Side-chain changes in a minibinder against a deaminase-reductase domain protein

The target is a bacterial bifunctional deaminase-reductase C-terminal domain-containing protein from Actinomycetes.

Target sequence: MVNAEGHVGSPTKEVGLRKLSYFIGMSLDGYIAGPDGEIQFLLDQVSPAYLEYLKTEWPETLATPGRQYFGCDDAENTRYDTVLMGRATYALGLKDGVVDPYAHLSTYVFSRSLTQPPHASVQLVTGDPVAKVRELKRRDGLGIWLCGGGDLAGQLAEEIDELVIKTYPVLAGAGIRMVSGEFAARQFELIESRSFDNGAVVAKYARKR

Starting minibinder sequence: SKEENRERRARGARERGLTVDERIEFVARILLKYLIFPPGAPIANSEEQVRRAAELLRRYNRMVEAQD

Co-folded model of the target and the binder:
């Protein structure tokens, strides 16, 4: 059945599970950073037009100080309302005083070593990441953004419903992979792709079950 | 609340009277960590990496101004 907006409905109302979306940038050969955390080779690929694209099409993924600088802190969420981060990813902003980097999102930090939330607006998850994600998927809301890193992505690999991959035209040859863990082939269908003046390609994939 | 915290920090930056260059450098340090290279490993910020991010923001601002 097709409703007025062109979506196919079923005879039983489908409970729309929220999607876990892994939105990440990488080299052509699949590295998100160099072996010592080097990121300059990826930063060098960003152009003004590409930055404008990220700002206008992916405003949920901008950190709050960037949203304030660009005058878009009030942009409504359309894709994501929740962000998941490993402890190391969350910690990146602490030395700059950024304790709530995505104030427009519900924030979950995954850590087995922390004993309390690092900030009142951040929820700490110390248990099984898969169980938490399944719980979140049963709630009403927008998509769930897996921010990273590769270790958390590996633990959540079976739960990833969607990839949005920002591939930059550079080879690293070594470094930190976008997904760490045991070998398991998980198939995705290409939904759309777009290339940019800097040679970046942004591609969206949906998980094939 | 997250909204109250956001407004408090934004007001603080404006009240400090930061120059355009200081605002660009502060945001460049944050953008480096979260916008371009968010996941996986601790991302070390060198002063060179911050300078390159600030140059990107200045180029971006010029592009936006030229479109008006």
């Amino acid at each position: 059945m097709v409703n007025a907006e062109g979506h196919v409905g079923s005879p039983t109302k489908e409970v729309g599970l929220r999607k876990l979306s892994y939105f990440i940038g990488m080299s052509l050969d699949g590295y998100i950073a160099g072996p010592d955390g080097e990121i300059q080779f990826l930063l060098d690929q960003v152009s003004p037009a590409y930055l404008e694209y990220l700002k206008t099409e992916w405003p949920e993924t901008l950190a709050t100080p960037g949203r304030q600088y660009f005058g878009c802190d009030d942009a409504e969420n359309t894709r994501y309302d929740t962000v998941l981060m490993g402890r190391a990813t969350y910690a990146l902003g602490l030395k700059d005083g950024v304790v709530d980097p995505y104030a427009h999102l519900s924030t979950y930090v995954f850590s087995r070593s922390l004993t309390q939330p690092p900030h009142a607006s951040v929820q700490l998850v110390t248990g099984d990441p898969v169980a938490k994600v399944r719980e979140l998927k049963r709630r009403d809301g927008l998509g769930i953004w897996l921010c990273g890193g590769g270790d958390l992505a590996g633990q959540l690999a079976e739960e990833i419903d969607e990839l949005v991959i920002k591939t930059y035209p550079v080879l690293a040859g070594a470094g930190i992979r976008m997904v760490s863990g045991e070998f398991a082939a998980r198939q995705f269908e290409l939904i759309e792709s777009r290339s940019f003046d800097n040679g970046a390609v942004v591609a969206k994939y949906a998980r094939k079950r | 609340s997250k909204e109250e915290n956001r407004e408090r920090r934004a007001r603080g930056a404006r009240e400090r009277g930061l120059t355009v260059d200081e605002r660009i450098e502060f945001v460049a340090r944050i953008l480096l960590k979260y916008l371009i290279f968010p996941p996986g490993a601790p991302i070390a910020n060198s002063e060179e990496q911050v300078r390159r991010a600030a140059e990107l923001l200045r180029r971006y601002n010029r592009m936006v101004e030229a479109q008006d």

All structures and binding effects described here are computed predictions, not laboratory measurements.

1. The first change is A to I at position 41, a binder loop site that grazes target L92 and I176. Predicted binding is about the same, and the starting design stays. Isoleucine only brushes target G37 and A88, while binder I43 loses contact with target L92. The added bulk apparently finds little to pack against.

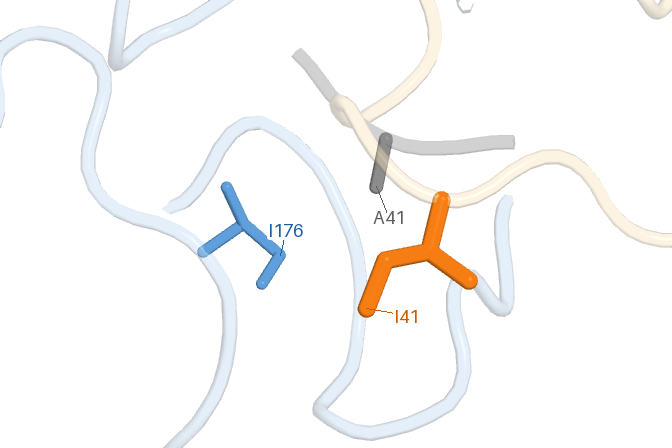
A to I at position 41 near target I176, with the old side chain gray, the new one orange and the target blue. Only one of the repeated predictions is pictured each time, with dashes for its possible hydrogen bonds; only those that persist from model to model count as bonds in the text.

2. In binder helix 1, R to I at position 9 replaces an arginine with no lasting target contact. The variant is expected to be a stronger binder and becomes the best design so far. The binder shifts: I9 rests on target Y69, and binder R8 hydrogen-bonds to that tyrosine's backbone and lies against target F70 and G71. The gain may come from both the nonpolar contact and the repositioned neighbour.

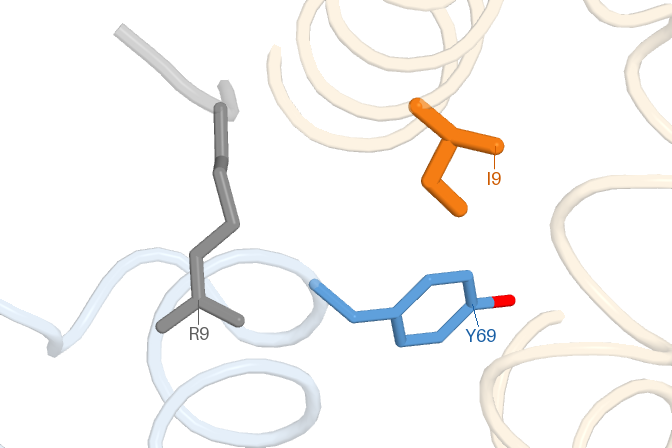
R to I at position 9 beside target Y69, with the old binder overlaid on the new pose.

3. This variant combines Y to I at position 34, in helix 2, with P to F at position 38, in the loop. The tyrosine sits among target A63, L92, G93, P101 and Y102 and hydrogen-bonds to the target backbone at T89, Y90 and G93; the proline touches target I24. A weaker binder is expected, and neither change is kept. Binder I34 meets target A63 and P65, and binder F38 meets target T89, L92 and Y102. Losing the tyrosine's hydrogen bonds is a plausible cause, though the changes cannot be judged separately.

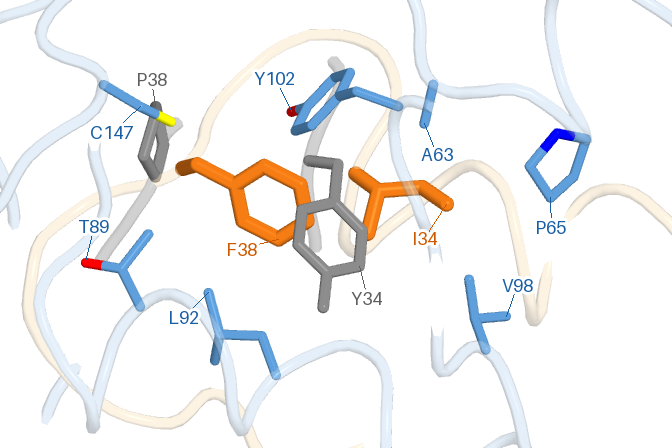
Y to I at position 34 and P to F at position 38, with target A63, P65, T89, L92 and Y102.

4. L to G at position 31 removes a helix 2 side chain that has no consistent target contact. The variant is expected to be a much weaker binder, so leucine stays. No reliable bound arrangement emerges. Glycine is flexible and offers no side-chain packing, so it may destabilize the helix.

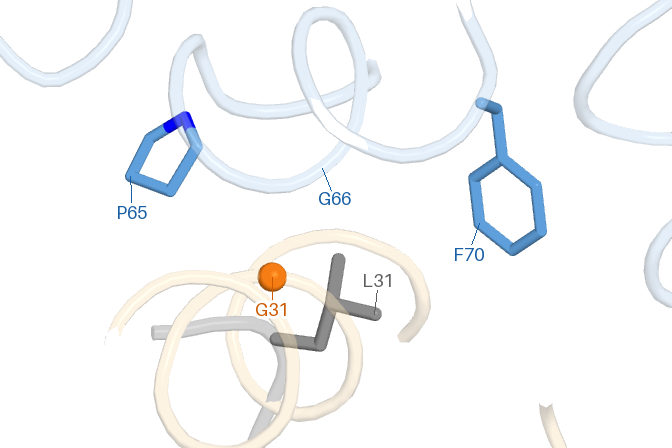
L to G at position 31, with target P65, G66 and F70.

5. I to Y at position 9 replaces the isoleucine resting on target Y69. This is expected to be a weaker binder than the best design so far, which keeps I9. The new tyrosine lies against target T64, P65 and V98 and hydrogen-bonds to the backbone of D100. Binder K2 gains a salt bridge to target D100, but binder R8 loses its hold on target Y69 through G71. The larger ring seems to favor a less useful placement of helix 1.

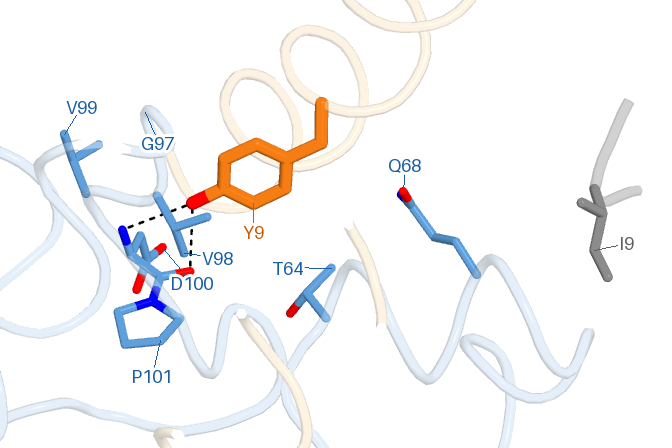
I to Y at position 9 near target T64, V98 and D100, with the old binder overlaid on the new pose.

6. R to L at position 8 replaces the arginine that hydrogen-bonds to the backbone of target Y69 and touches F70 and G71. A much weaker binder is expected, and arginine is retained. Leucine finds no lasting contact, and binder R16 and R23 lose target Q68 and Y69, respectively. Arginine's reach and hydrogen bonding probably help anchor helix 1.

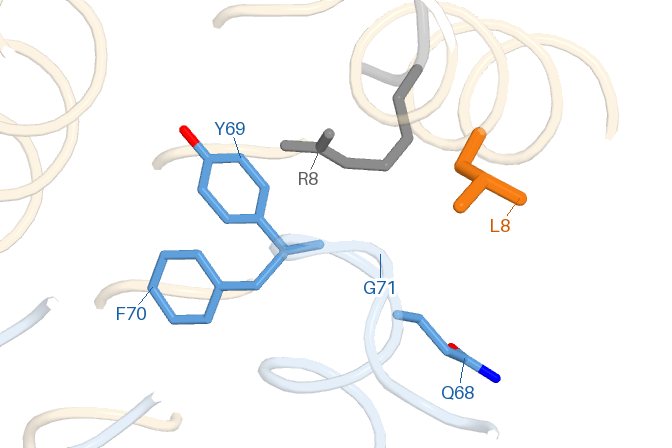
R to L at position 8, with target Q68, Y69, F70 and G71.

7. In helix 2, I to E at position 30 alters a residue nestled against target P65, D96 and V98. The variant is expected to be a much weaker binder and is set aside. Its position on the target cannot be predicted with confidence. A carboxylate is probably ill suited to a largely nonpolar patch that already holds an aspartate.

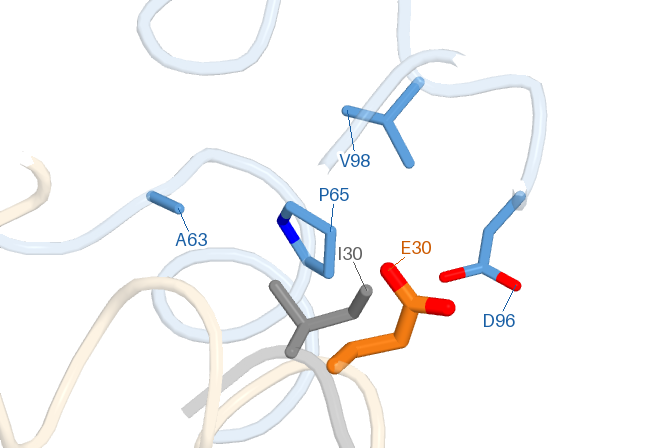
I to E at position 30, with target A63, P65, D96 and V98.

8. P to S at position 39, in the loop, comes with S to E at position 46, in helix 3. The proline touches target L92, while the original serine has no regular target partner. The result is expected to be a much stronger binder, and both changes are carried forward. Binder S39 meets target I32, and binder E46 lies near the like-charged target D96. Binder F26, R29 and Y34 gain contacts with target V98, D96 and M85, respectively. A more pliable loop may let helix 2 settle better, but neither change can be credited alone.

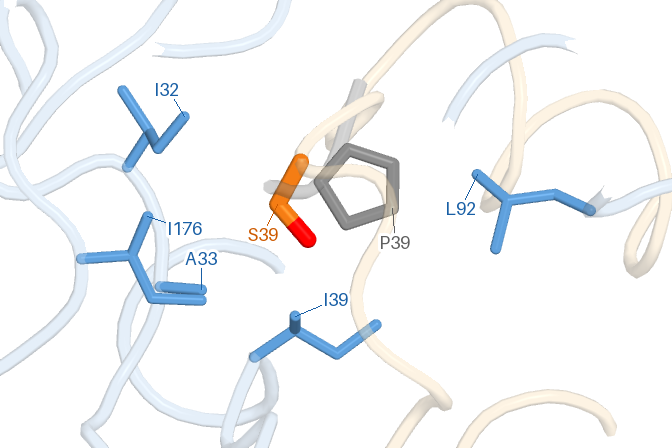
P to S at position 39, with target I32, A33, I39, L92 and I176.

9. Q to G at position 49 removes a helix 3 side chain that touches target I39 and hydrogen-bonds to Q40. Expected binding is essentially unchanged, and glutamine stays. Glycine only skims target I39, Q40 and L43, while other contacts rearrange. The glutamine's hydrogen bond appears dispensable.

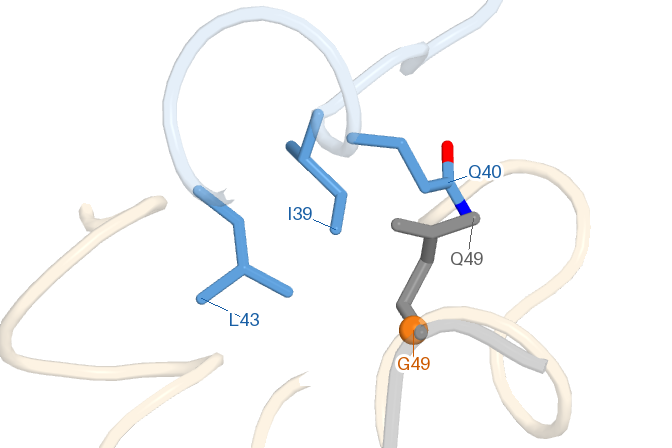
Q to G at position 49, with target I39, Q40 and L43.

10. F to Y at position 37 adds a hydroxyl to the loop residue lying against target I39, L42 and L43. The variant is expected to bind about as well and is not adopted. Tyrosine keeps target I39 but exchanges the leucines for A33 and G37, apparently an even trade.

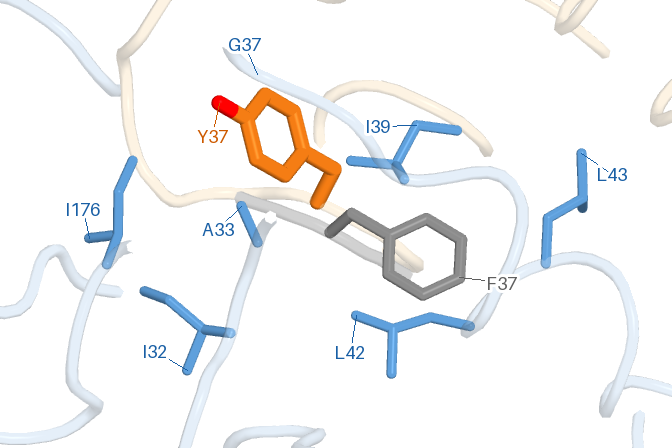
F to Y at position 37, with target A33, G37, I39, L42 and L43.

11. Q to M at position 49 puts a nonpolar chain in place of the glutamine contacting target I39 and Q40. Predicted binding holds level, so glutamine remains. Methionine touches both and also target L43, but the hydrogen bonds to target Q40 from this position and from binder R52 disappear. Extra packing may offset their loss, or they may matter little.

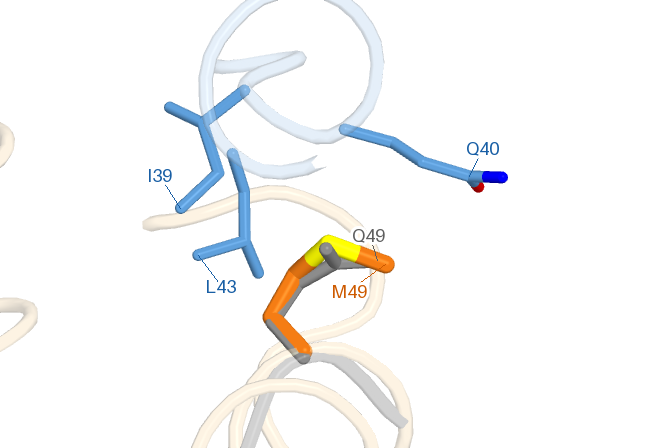
Q to M at position 49, with target I39, Q40 and L43.

12. In helix 2, R to Y at position 23 replaces an arginine lying against target Y69. A stronger binder is expected, and this becomes the best design so far. Tyrosine keeps the same partner, which binder L57 now also reaches, while binder Y60 loses its hydrogen bond to target K55. An aromatic ring probably complements target Y69 better than a flexible, charged chain.

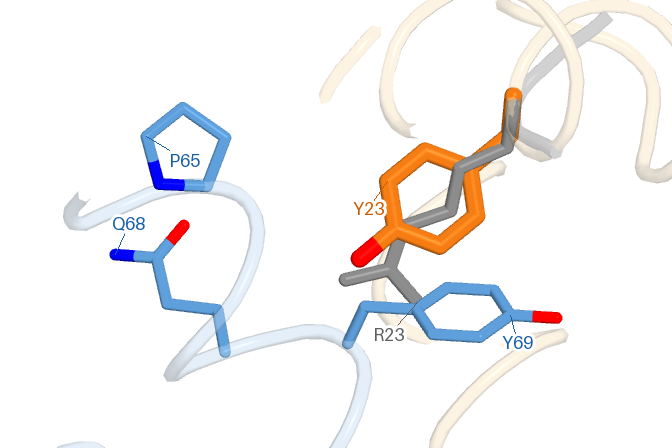
R to Y at position 23, with target P65, Q68 and Y69.

13. G to W at position 40, in the loop, is paired with N to F at position 61, in helix 3. The glycine lightly brushes target A88, T89 and L92; the asparagine hydrogen-bonds to target Y69. The variant is expected to be a weaker binder, and both changes are dropped. Tryptophan reaches target I176, and phenylalanine meets target Y69 and F70 without the hydrogen bond. Binder R52 also loses its polar links to target Q40 and D44. Either bulky residue could be disturbing the fit.

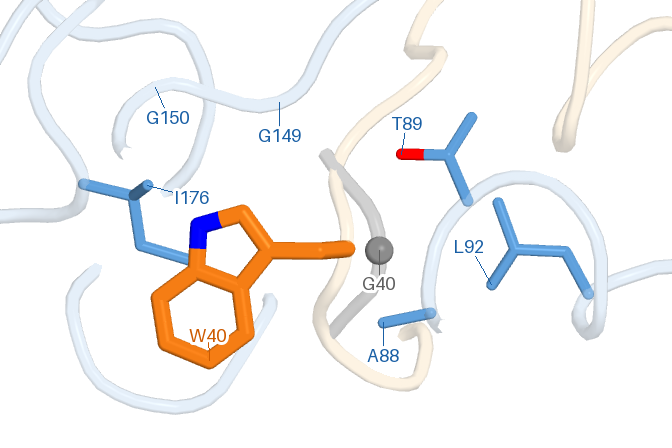
G to W at position 40, with target A88, T89, L92 and I176.

14. A to F at position 41 enlarges the loop residue at the fringe of target L92 and I176. No appreciable difference in binding is expected, and alanine stays. The ring settles on target I176, a contact that seems to add little.

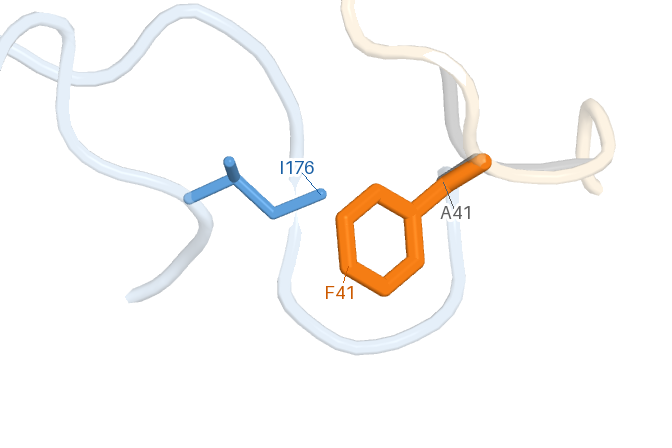
A to F at position 41, with target I176.

15. L to I at position 56 reshapes a helix 3 side chain touching target V46, S47, P48 and L51. A comparable binder is expected, so leucine is kept. Isoleucine meets target L43, V46 and L51, and the salt bridge from binder R52 to target D44 is lost. This nonpolar patch appears to accept either shape.

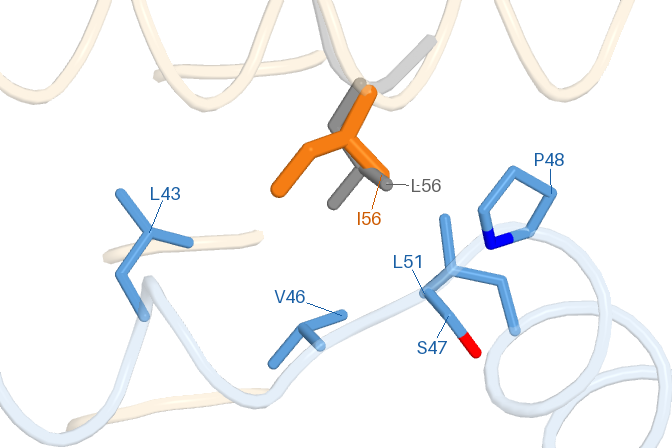
L to I at position 56, with target L43, V46, S47, P48 and L51.

16. N to D at position 61 places a charge on the residue that hydrogen-bonds to target Y69. Modelled binding is much the same, and asparagine remains. Aspartate keeps the bond and also lies against the tyrosine, suggesting that either small polar residue serves.

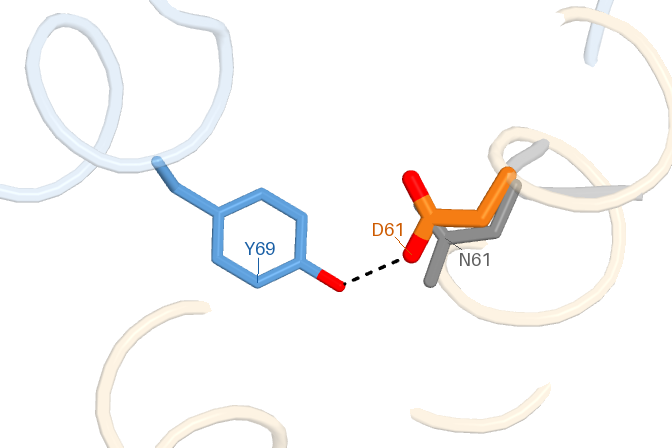
N to D at position 61, with target Y69.

17. A to L at position 44, in the loop, accompanies L to V at position 56. The alanine touches target G37 and E38, bonding backbone to backbone with G37; the original leucine spans target V46, S47, P48 and L51. The variant is expected to bind similarly, and neither change is kept. Binder L44 preserves the alanine's contacts, probably because they rely on the main chain. Binder V56 retains only target V46, and binder R52 loses its salt bridge to target D44, with no evident net cost.

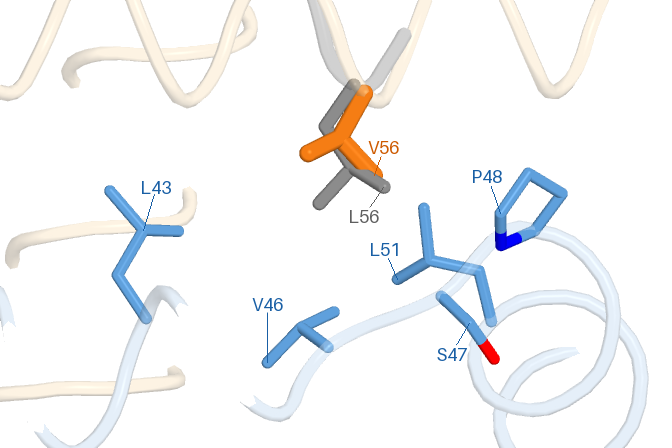
L to V at position 56, with target L43, V46, S47, P48 and L51.

18. R to E at position 59 reverses the charge of a helix 3 residue resting on target P48. The variant is expected to be neither a clearly stronger nor a clearly weaker binder, and arginine stays. Glutamate scarcely reaches the proline, suggesting that this contact is peripheral.

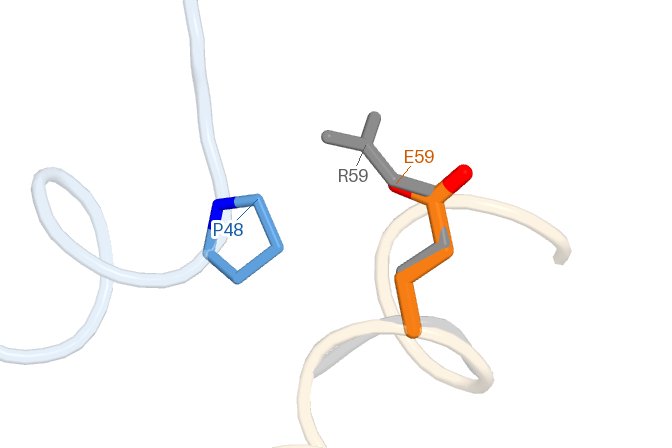
R to E at position 59, with target P48.

The best design overall carries R to I at position 9, R to Y at position 23, P to S at position 39 and S to E at position 46. It is expected to be a much stronger binder than the starting design, and its interface is predicted with confidence.

Final sequence: SKEENRERIARGARERGLTVDEYIEFVARILLKYLIFPSGAPIANEEEQVRRAAELLRRYNRMVEAQD

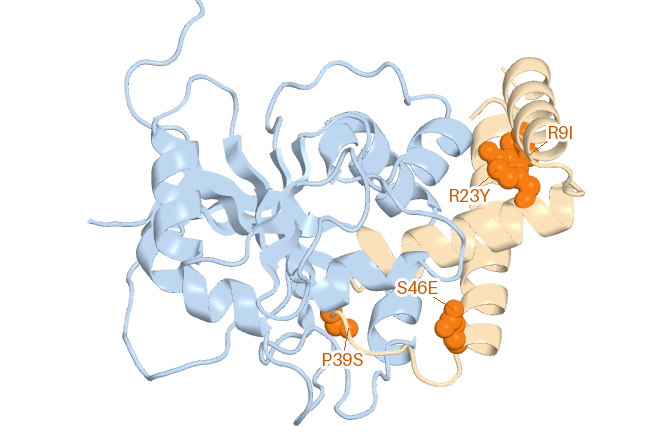
The final complex, with the target pale blue, the binder pale orange and the side chains that differ from the start as orange spheres.

The predictions favor a binder that surrounds target Y69, with arginine at position 8 to reach its backbone, isoleucine at 9 and tyrosine at 23 to pack against it, and perhaps a small hydrogen-bonding residue at 61. In helix 2 they favor a nonpolar residue at 30 against target P65 and V98, and leucine at 31, which touches target F70 in the final complex. Tyrosine at 34, bonded to the target backbone, and serine at 39 together with glutamate at 46 are also favored, though the evidence comes only from paired changes.

Binder positions 37, 41, 44, 49, 56 and 59 tolerate the replacements tried, with no predicted gain. The predictions argue against leucine at 8, tyrosine at 9, a negative charge at 30 and glycine at 31, and against pairing isoleucine at 34 with phenylalanine at 38, or tryptophan at 40 with phenylalanine at 61.